RaiA is a ribosome-associated translation inhibitor, here from a bacterium of the Parcubacteria group. The sequence shown may cover just one domain of the protein.

Target sequence: MKILLKATNFSLTPAISDYIEEKIGGLAKFIPDHDSPAVEARVEVGRTTQHHQKGDVFRAEVNLKIPGQLLRAERETGDLYASIDAVHDEMKRQIISFKEKRISKKVRAARRAEI

The starting design is a helical minibinder of 83 residues: SRRAFFRALDDIFEEAEERGGEGVEELKRVVARLAKAFIRAPDEEIPRLAREALRILDEALREGGLKEIKERVPEAFEELLEQ

Co-folded model of the target and the binder:
Amino acid sequence: MKILLKATNFSLTPAISDYIEEKIGGLAKFIPDHDSPAVEARVEVGRTTQHHQKGDVFRAEVNLKIPGQLLRAERETGDLYASIDAVHDEMKRQIISFKEKRISKKVRAARRAEI
Amino acid sequence: SRRAFFRALDDIFEEAEERGGEGVEELKRVVARLAKAFIRAPDEEIPRLAREALRILDEALREGGLKEIKERVPEAFEELLEQ
């Protein structure tokens, strides 16, 4: 699965880059034909440096393009790795929900054919 | 926690990046290897792995003559110890 990564207002470290590729790349096991060139994840991470009493806010966003669907998740927390984890979990839920809708359509079609 | 573990490694990497030099490049490679090796570790293993990482990092600093890095980011090493 192709991953395009962009960082705003901070420098990526190897640990951050590897964490994103492992976490977001791990979603591929839920995506049929994830090696297709039509499947692509755009990952954006950023620091919001507006003056907060509690320090910086870190945003993670994933836009997952799959055939016939674009899925998007975004989370902001005080910890970049927490934001990545939250976006991963939300994206996983969206992928599973999308697959369940496709299975439900197949079941209804099969039941109509049985009559 | 897993997040605190990776934040500590980031701080050490960034301090090494600012200093530069030959021994520093090896330290940066060690930090990157540790991060990659432990990405998939279960949460319950993180305390044990953090202690092992601390041992490996201390050895790398000693071998590279880079003990001042530990003095500049003591919070990162304390975080690993507290895992």
């Amino acid at each position: 699965m192709k991953i395009l990564l962009k960082a705003t207002n901070f420098s990526l470290t190897p640990a951050i880059s590897d964490y994103i590729e492992e976490k977001i790349g791990g979603l591929a096991k839920f995506i049929p034909d994830h090696d297709s060139p039509a499947v692509e994840a755009r990952v954006e991470v950023g620091r919001t440096t507006q003056h907060h009493q509690k320090g910086d806010v870190f945003r993670a966003e994933v836009n997952l393009k799959i055939p016939g669907q674009l899925l998007r998740a975004e989370r902001e927390t005080g910890d970049l790795y927490a934001s990545i984890d939250a976006v991963h979990d939300e994206m996983k839920r969206q992928i599973i929900s999308f697959k369940e809708k496709r299975i439900s359509k197949k079941v209804r079609a099969a039941r109509r054919a049985e009559i | 926690s897993r997040r605190a573990f990776f934040r500590a490694l980031d701080d050490i990497f960034e301090e090494a990046e600012e200093r530069g030099g030959e021994g520093v490049e090896e330290l940066k490679r060690v930090v990157a290897r540790l991060a990659k090796a432990f990405i998939r570790a279960p949460d319950e293993e993180i305390p044990r792995l953090a202690r092992e990482a601390l041992r490996i990092l201390d050895e790398a600093l000693r071998e590279g003559g880079l003990k001042e890095i530990k003095e500049r980011v003591p919070e990162a090493f304390e975080e690993l110890l507290e895992q």

The site spans two stretches of the target, Ser11 to Glu22 and Asp79 to Asp85, each running from a loop into a helix. All structures and binding effects described here are computed estimates that only experiments could confirm. Every change is made to the binder, and the starting design is the initial running best. It has no reliable placement on the target, so its residues have no contacts to report.

What happens when F13L in the binder's helix 1 is combined with A32V, K36E and I39L in helix 2? The combination is predicted to be deleterious. It reshapes three hydrophobic side chains and reverses a charge, but the binder's position stays uncertain, and no contact explains the result.

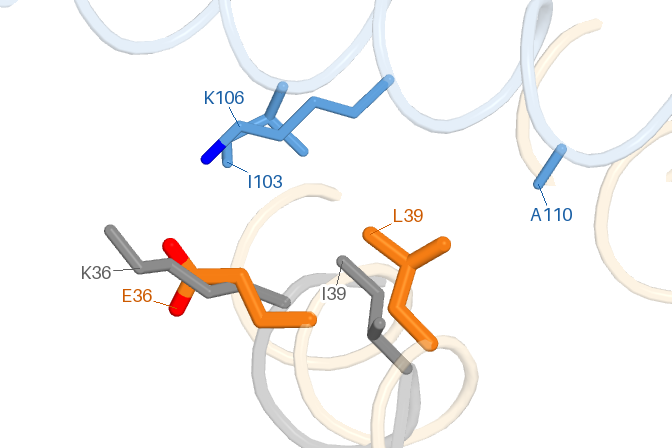
I39L and K36E near target Ile103, Lys106 and Ala110, with the old binder overlaid on the new pose, old side chains gray, new ones orange and target residues blue. In every panel, a dashed line is a polar contact in that particular model; the text goes by what most predictions agree on, which may be fewer bonds.

How does the starting design respond to F6E and I12L in helix 1, L61F in helix 3 and F77L in helix 4? The predicted effect is negative. No dependable interface appears, and the effects of the four changes cannot be separated.

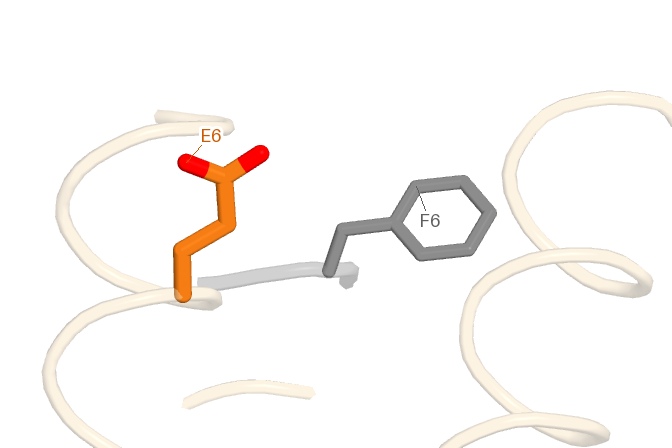
F6E, with the old binder overlaid on the new pose and no target residue near enough to draw.

What about R3Q alone, which trades a positive side chain in helix 1 for an uncharged amide? This is predicted to be deleterious. Losing a positive charge could matter against a site rich in acidic residues, though without a trustworthy pose that is conjecture.

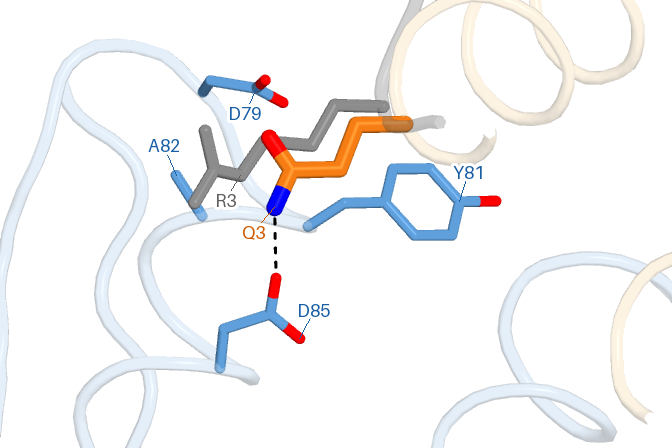
R3Q beside target Asp79, Tyr81, Ala82 and Asp85.

What comes of pairing R7H and F13N in helix 1 with K36G and I39R in helix 2? Together they have a negative predicted effect, and the placement remains unresolved. Glycine tends to destabilize helices, and two hydrophobic side chains become polar, so several causes are plausible.

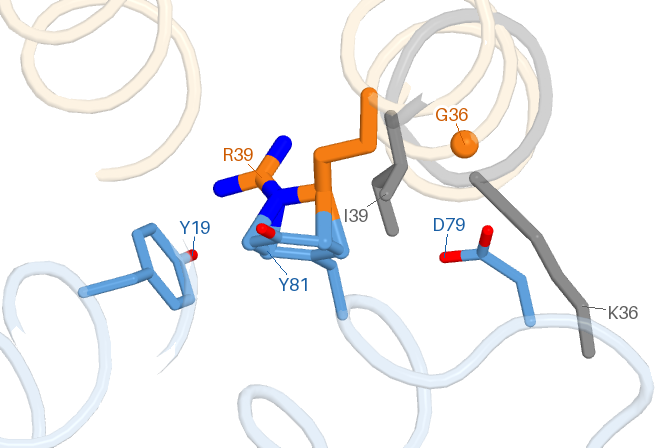
I39R and K36G near target Tyr19, Asp79 and Tyr81, with the old binder overlaid on the new pose.

How does I39R fare by itself? Replacing the binder's Ile39 with a long, charged arginine is predicted to be deleterious. The position may prefer a compact hydrophobic group, but there are no reliable contacts to check that against.

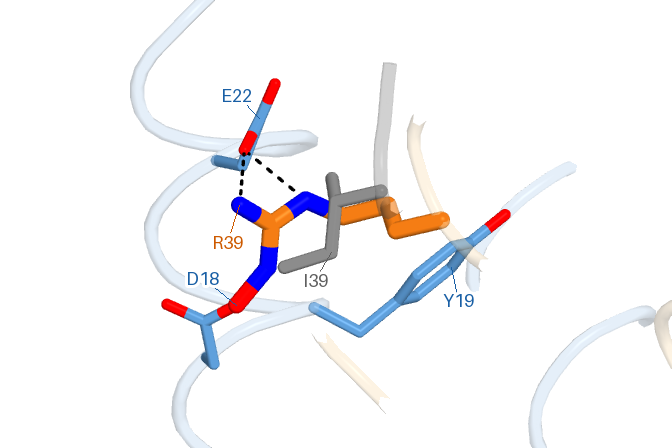
I39R beside target Asp18, Tyr19 and Glu22.

And F6E by itself, which puts an acid in place of an aromatic ring? Its predicted effect is negative. The binder still has no settled position, so a need for hydrophobic character here is only an inference.

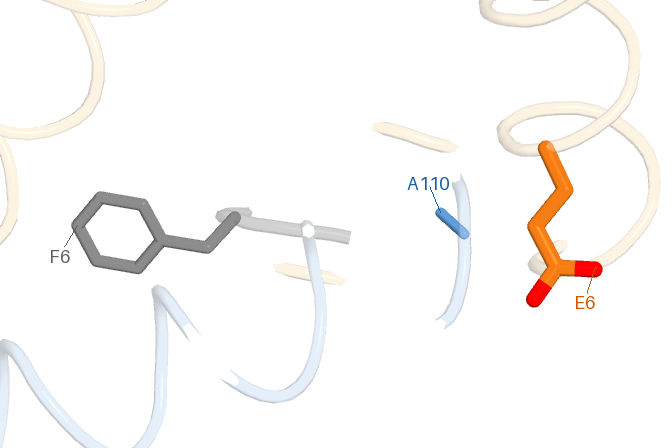
F6E near target Ala110, with the old binder overlaid on the new pose.

What if F6E comes with I12L in helix 1, I39F in helix 2 and I69V in helix 4? The set is predicted to be deleterious. The three hydrophobic swaps do not rescue F6E, and the modelled complex is too uncertain to say why.

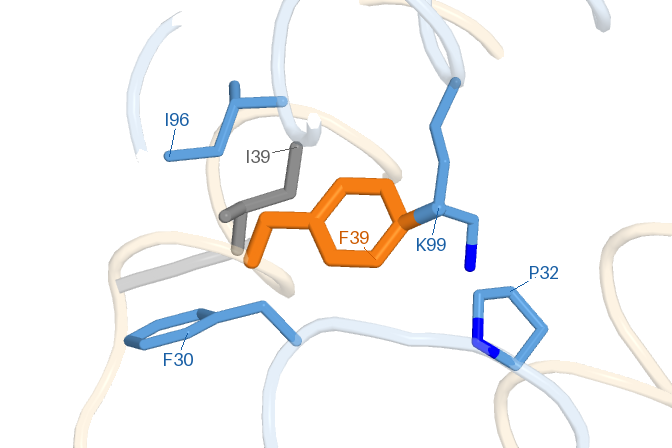
I39F near target Phe30, Pro32, Ile96 and Lys99, with the old binder overlaid on the new pose.

What does F13Y do, adding a hydroxyl to a ring in helix 1? It is predicted to be beneficial, and this design becomes the running best. The binder now takes a well-defined position, with its Tyr13 resting against target Thr13 and Pro14. Aromatic rings often pack well on proline, and the hydroxyl may suit a partly exposed edge of the interface. No hydrogen bond from it to the target is evident, so the contacts do not fully explain its advantage over phenylalanine.

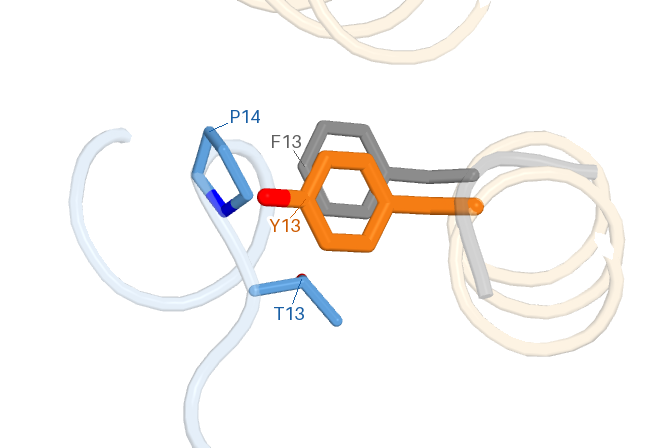
F13Y beside target Thr13 and Pro14.

With Tyr13 carried forward, what is the effect of R7E, D10L, E14M and R40E? In helix 1, the binder's Arg7 forms a salt bridge with target Asp79 and lies against target Tyr81. Its Asp10 hydrogen-bonds to target Thr13 and Tyr81 and touches target Ile16, while its Glu14 just grazes target Ser11 and Thr13. In helix 2, its Arg40 forms a salt bridge with target Glu22.

The predicted effect is strongly negative, and the defined pose disappears. Both charge reversals would set acid against acid, and leucine cannot supply the aspartate's hydrogen bonds. Any of these could contribute.

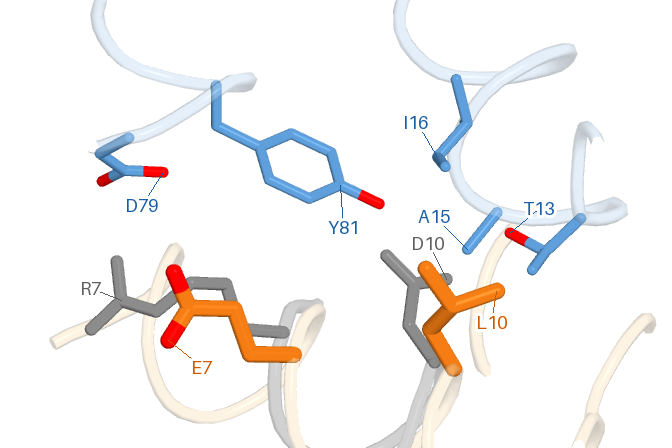
D10L and R7E near target Thr13, Ala15, Ile16, Asp79 and Tyr81, with the variant overlaid on the earlier pose.

What follows from E75K, a charge reversal at a helix 4 residue that makes no lasting contact with the target? The change is predicted to be deleterious. The lysine makes no consistent contact either, so the interface offers no direct explanation.

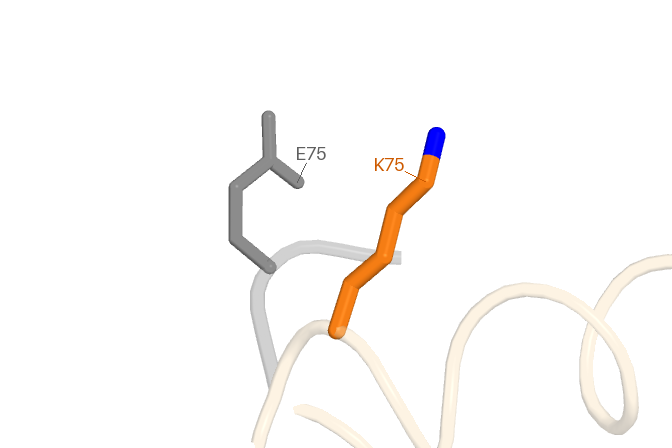
E75K, with the old binder overlaid on the new pose and no target residue near enough to draw.

How about L66Y, at a binder loop residue that does not regularly touch the target? Here the predicted effect is negative, and the binder's placement becomes uncertain. The larger ring might disturb the binder's own packing.

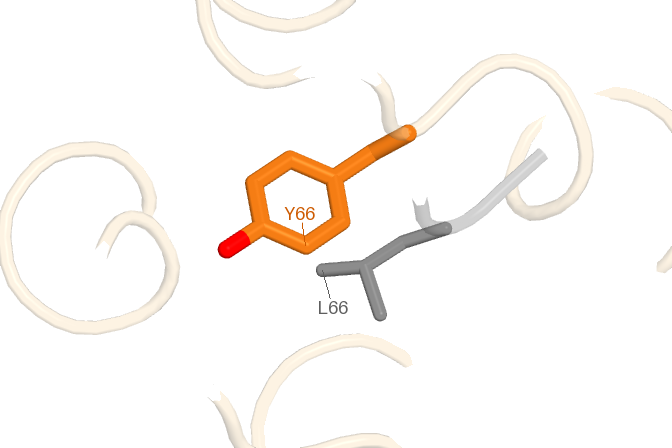
L66Y, with no target residue within drawing range.

What does A32L do in helix 2, where the binder's Ala32 sits against target Pro14? It is predicted to be strongly deleterious. The binder no longer settles into a clear position, which suggests that a space suited to a methyl group cannot take leucine.

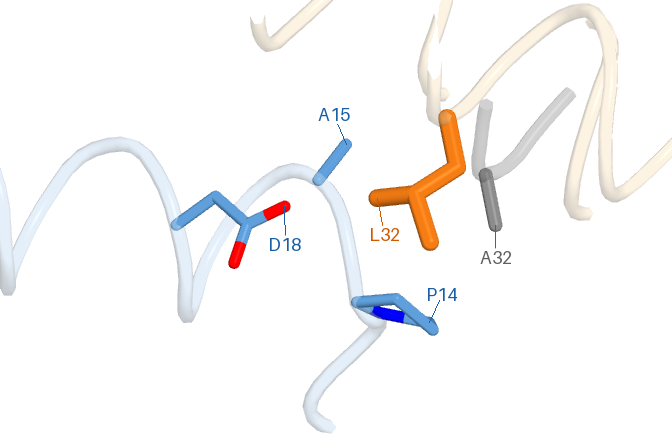
A32L beside target Pro14, Ala15 and Asp18.

What happens when F6L, E22P, E75K and E79K arrive together? The binder's Phe6 lies against target Tyr19 and Tyr81. Its Glu22, in a loop, and its Glu75 and Glu79, in helix 4, have no persistent target contacts. The predicted effect is strongly positive, and all four changes pass into the new running best.

The binder's Leu6 meets the same tyrosines, while the other new residues stay off the interface. Leucine may fit those rings more comfortably, proline may stiffen the loop, and a less negative binder may suit the acidic site. No single change can take the credit. E75K was predicted to be deleterious alone, so it may be outweighed here or behave differently in this company.

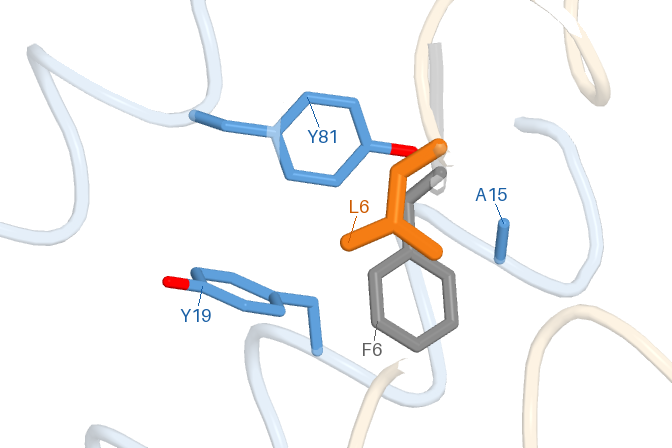
F6L beside target Ala15, Tyr19 and Tyr81.

How does this running best take A32I, at the alanine touching target Pro14? The predicted effect is large and negative. The isoleucine still reaches that proline, but the salt bridge between binder Lys36 and target Asp18 is lost. The extra bulk probably nudges helix 2 out of position, affecting a contact one turn away. Together with A32L, this points to a tight size limit.

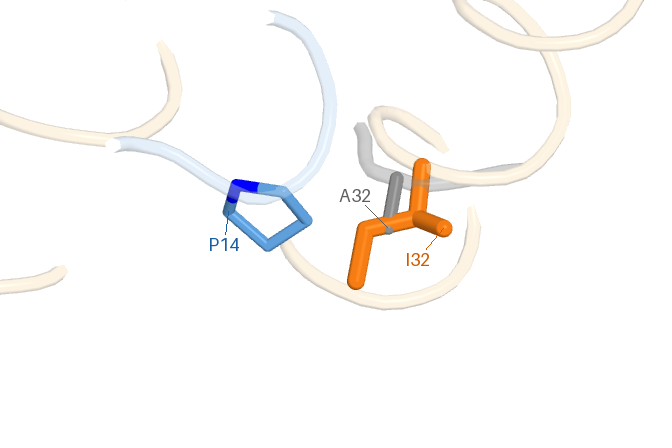
A32I beside target Pro14.

What about A35K, at the helix 2 alanine that nestles against target Ala15? This design is predicted to be strongly deleterious, and it has no dependable pose. Contact between alanines implies a close approach of the helices, likely leaving little room for a long, charged side chain.

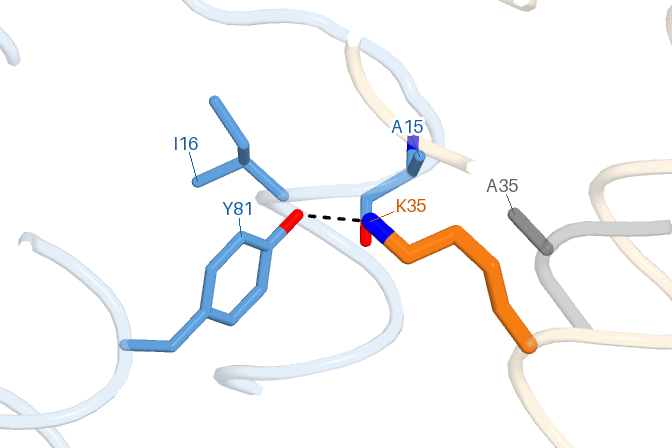
A35K beside target Ala15, Ile16 and Tyr81.

What is the combined effect of R3D, D10G, A32S and I39V? The binder's Arg3 forms salt bridges with target Asp79 and Asp85 and leans on target Tyr81 and Ala82. Its Asp10 hydrogen-bonds to target Thr13 and Tyr81, its Ala32 meets target Pro14, and its Ile39 lies across target Asp18, Tyr19 and Glu22.

The predicted effect is strongly negative, with no reliable placement left. An aspartate at position 3 would face the target's acids, and glycine at position 10 gives up the side-chain hydrogen bonds. Both are plausible causes, though neither is tested alone.

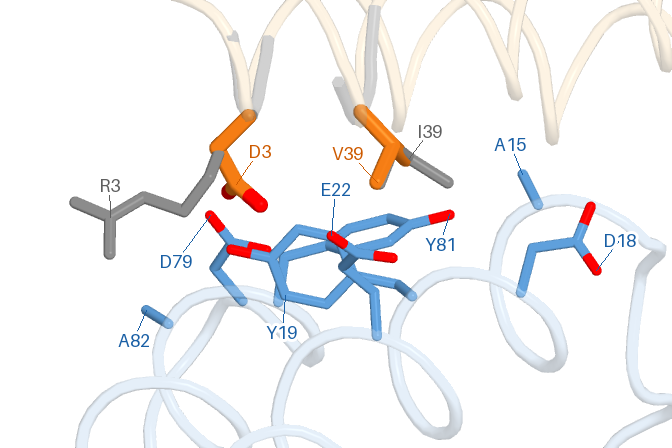
R3D and I39V near target Asp18, Tyr19, Glu22, Asp79 and Tyr81, with the variant overlaid on the earlier pose.

How do L6F, D10F, E14V and I39A play out? The binder's Leu6 touches target Tyr19 and Tyr81, its Asp10 sits among target Thr13, Ile16 and Tyr81, its Glu14 rests on target Thr13, and its Ile39 covers target Asp18, Tyr19 and Glu22. The set is predicted to be strongly deleterious, and the complex loses its defined arrangement. A bulky ring at position 10 may crowd a spot where it cannot hydrogen-bond, while alanine at 39 may leave a gap. Each change's share is unknown.

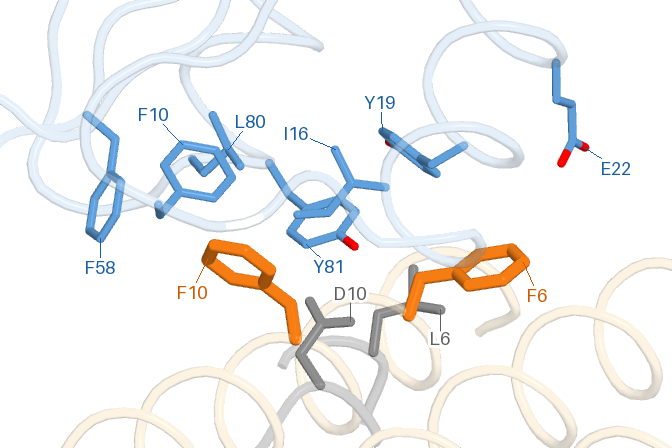
D10F and L6F near target Phe10, Ile16, Tyr19, Glu22, Phe58, Leu80 and Tyr81.

What does I39V do alone, trimming one carbon from the side chain that meets target Asp18, Tyr19 and Glu22? It is predicted to be about neutral, and the running best keeps isoleucine. Valine reaches the same residues, so the extra carbon seems dispensable. This also suggests that the large loss in the earlier design containing I39V comes mainly from its other changes.

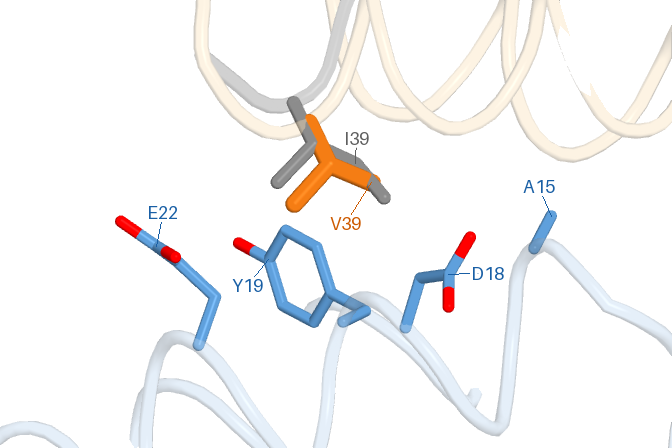
I39V beside target Ala15, Asp18, Tyr19 and Glu22.

The best design overall carries F6L, F13Y, E22P, E75K and E79K. Their predicted effect relative to the start is strongly positive, and the interface is modelled with confidence.

Final sequence: SRRAFLRALDDIYEEAEERGGPGVEELKRVVARLAKAFIRAPDEEIPRLAREALRILDEALREGGLKEIKERVPKAFEKLLEQ

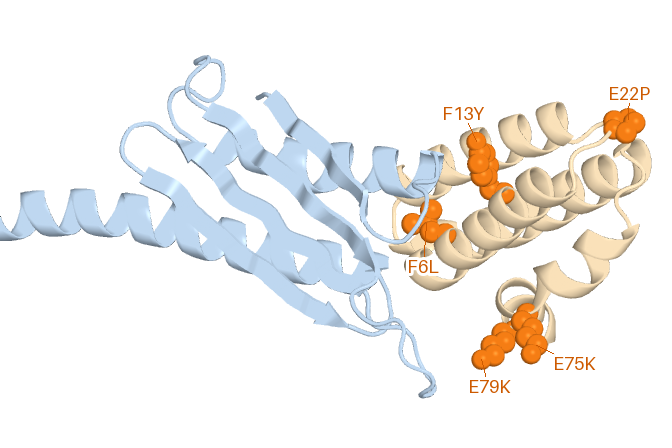
The whole final complex, with the target pale blue, the binder pale orange and the side chains that differ from the start as orange spheres.

The predictions favor a binder that presents helices 1 and 2 to this site and answers its acids with positive side chains. Binder Arg3 pairs with target Asp79 and Asp85, binder Arg7 with target Asp79, binder Lys36 with target Asp18, and binder Arg40 with target Glu22. Binder Asp10 adds hydrogen bonds to target Thr13 and Tyr81, with binder Glu14 also touching that threonine. Support for these polar positions comes mostly from modelled contacts and grouped changes.

For packing, the predictions favor tyrosine at binder position 13 against target Thr13 and Pro14, and isoleucine or valine at 39. Position 6 appears to suit a hydrophobic side chain, leucine in the best design, against target Tyr19 and Tyr81. Binder positions 32 and 35 do best as alanine, close against target Pro14 and Ala15. The predictions argue against adding bulk at those alanines, putting charge at positions 6 or 39, giving up the hydrogen bonds of binder Asp10, or placing acids opposite the target's own.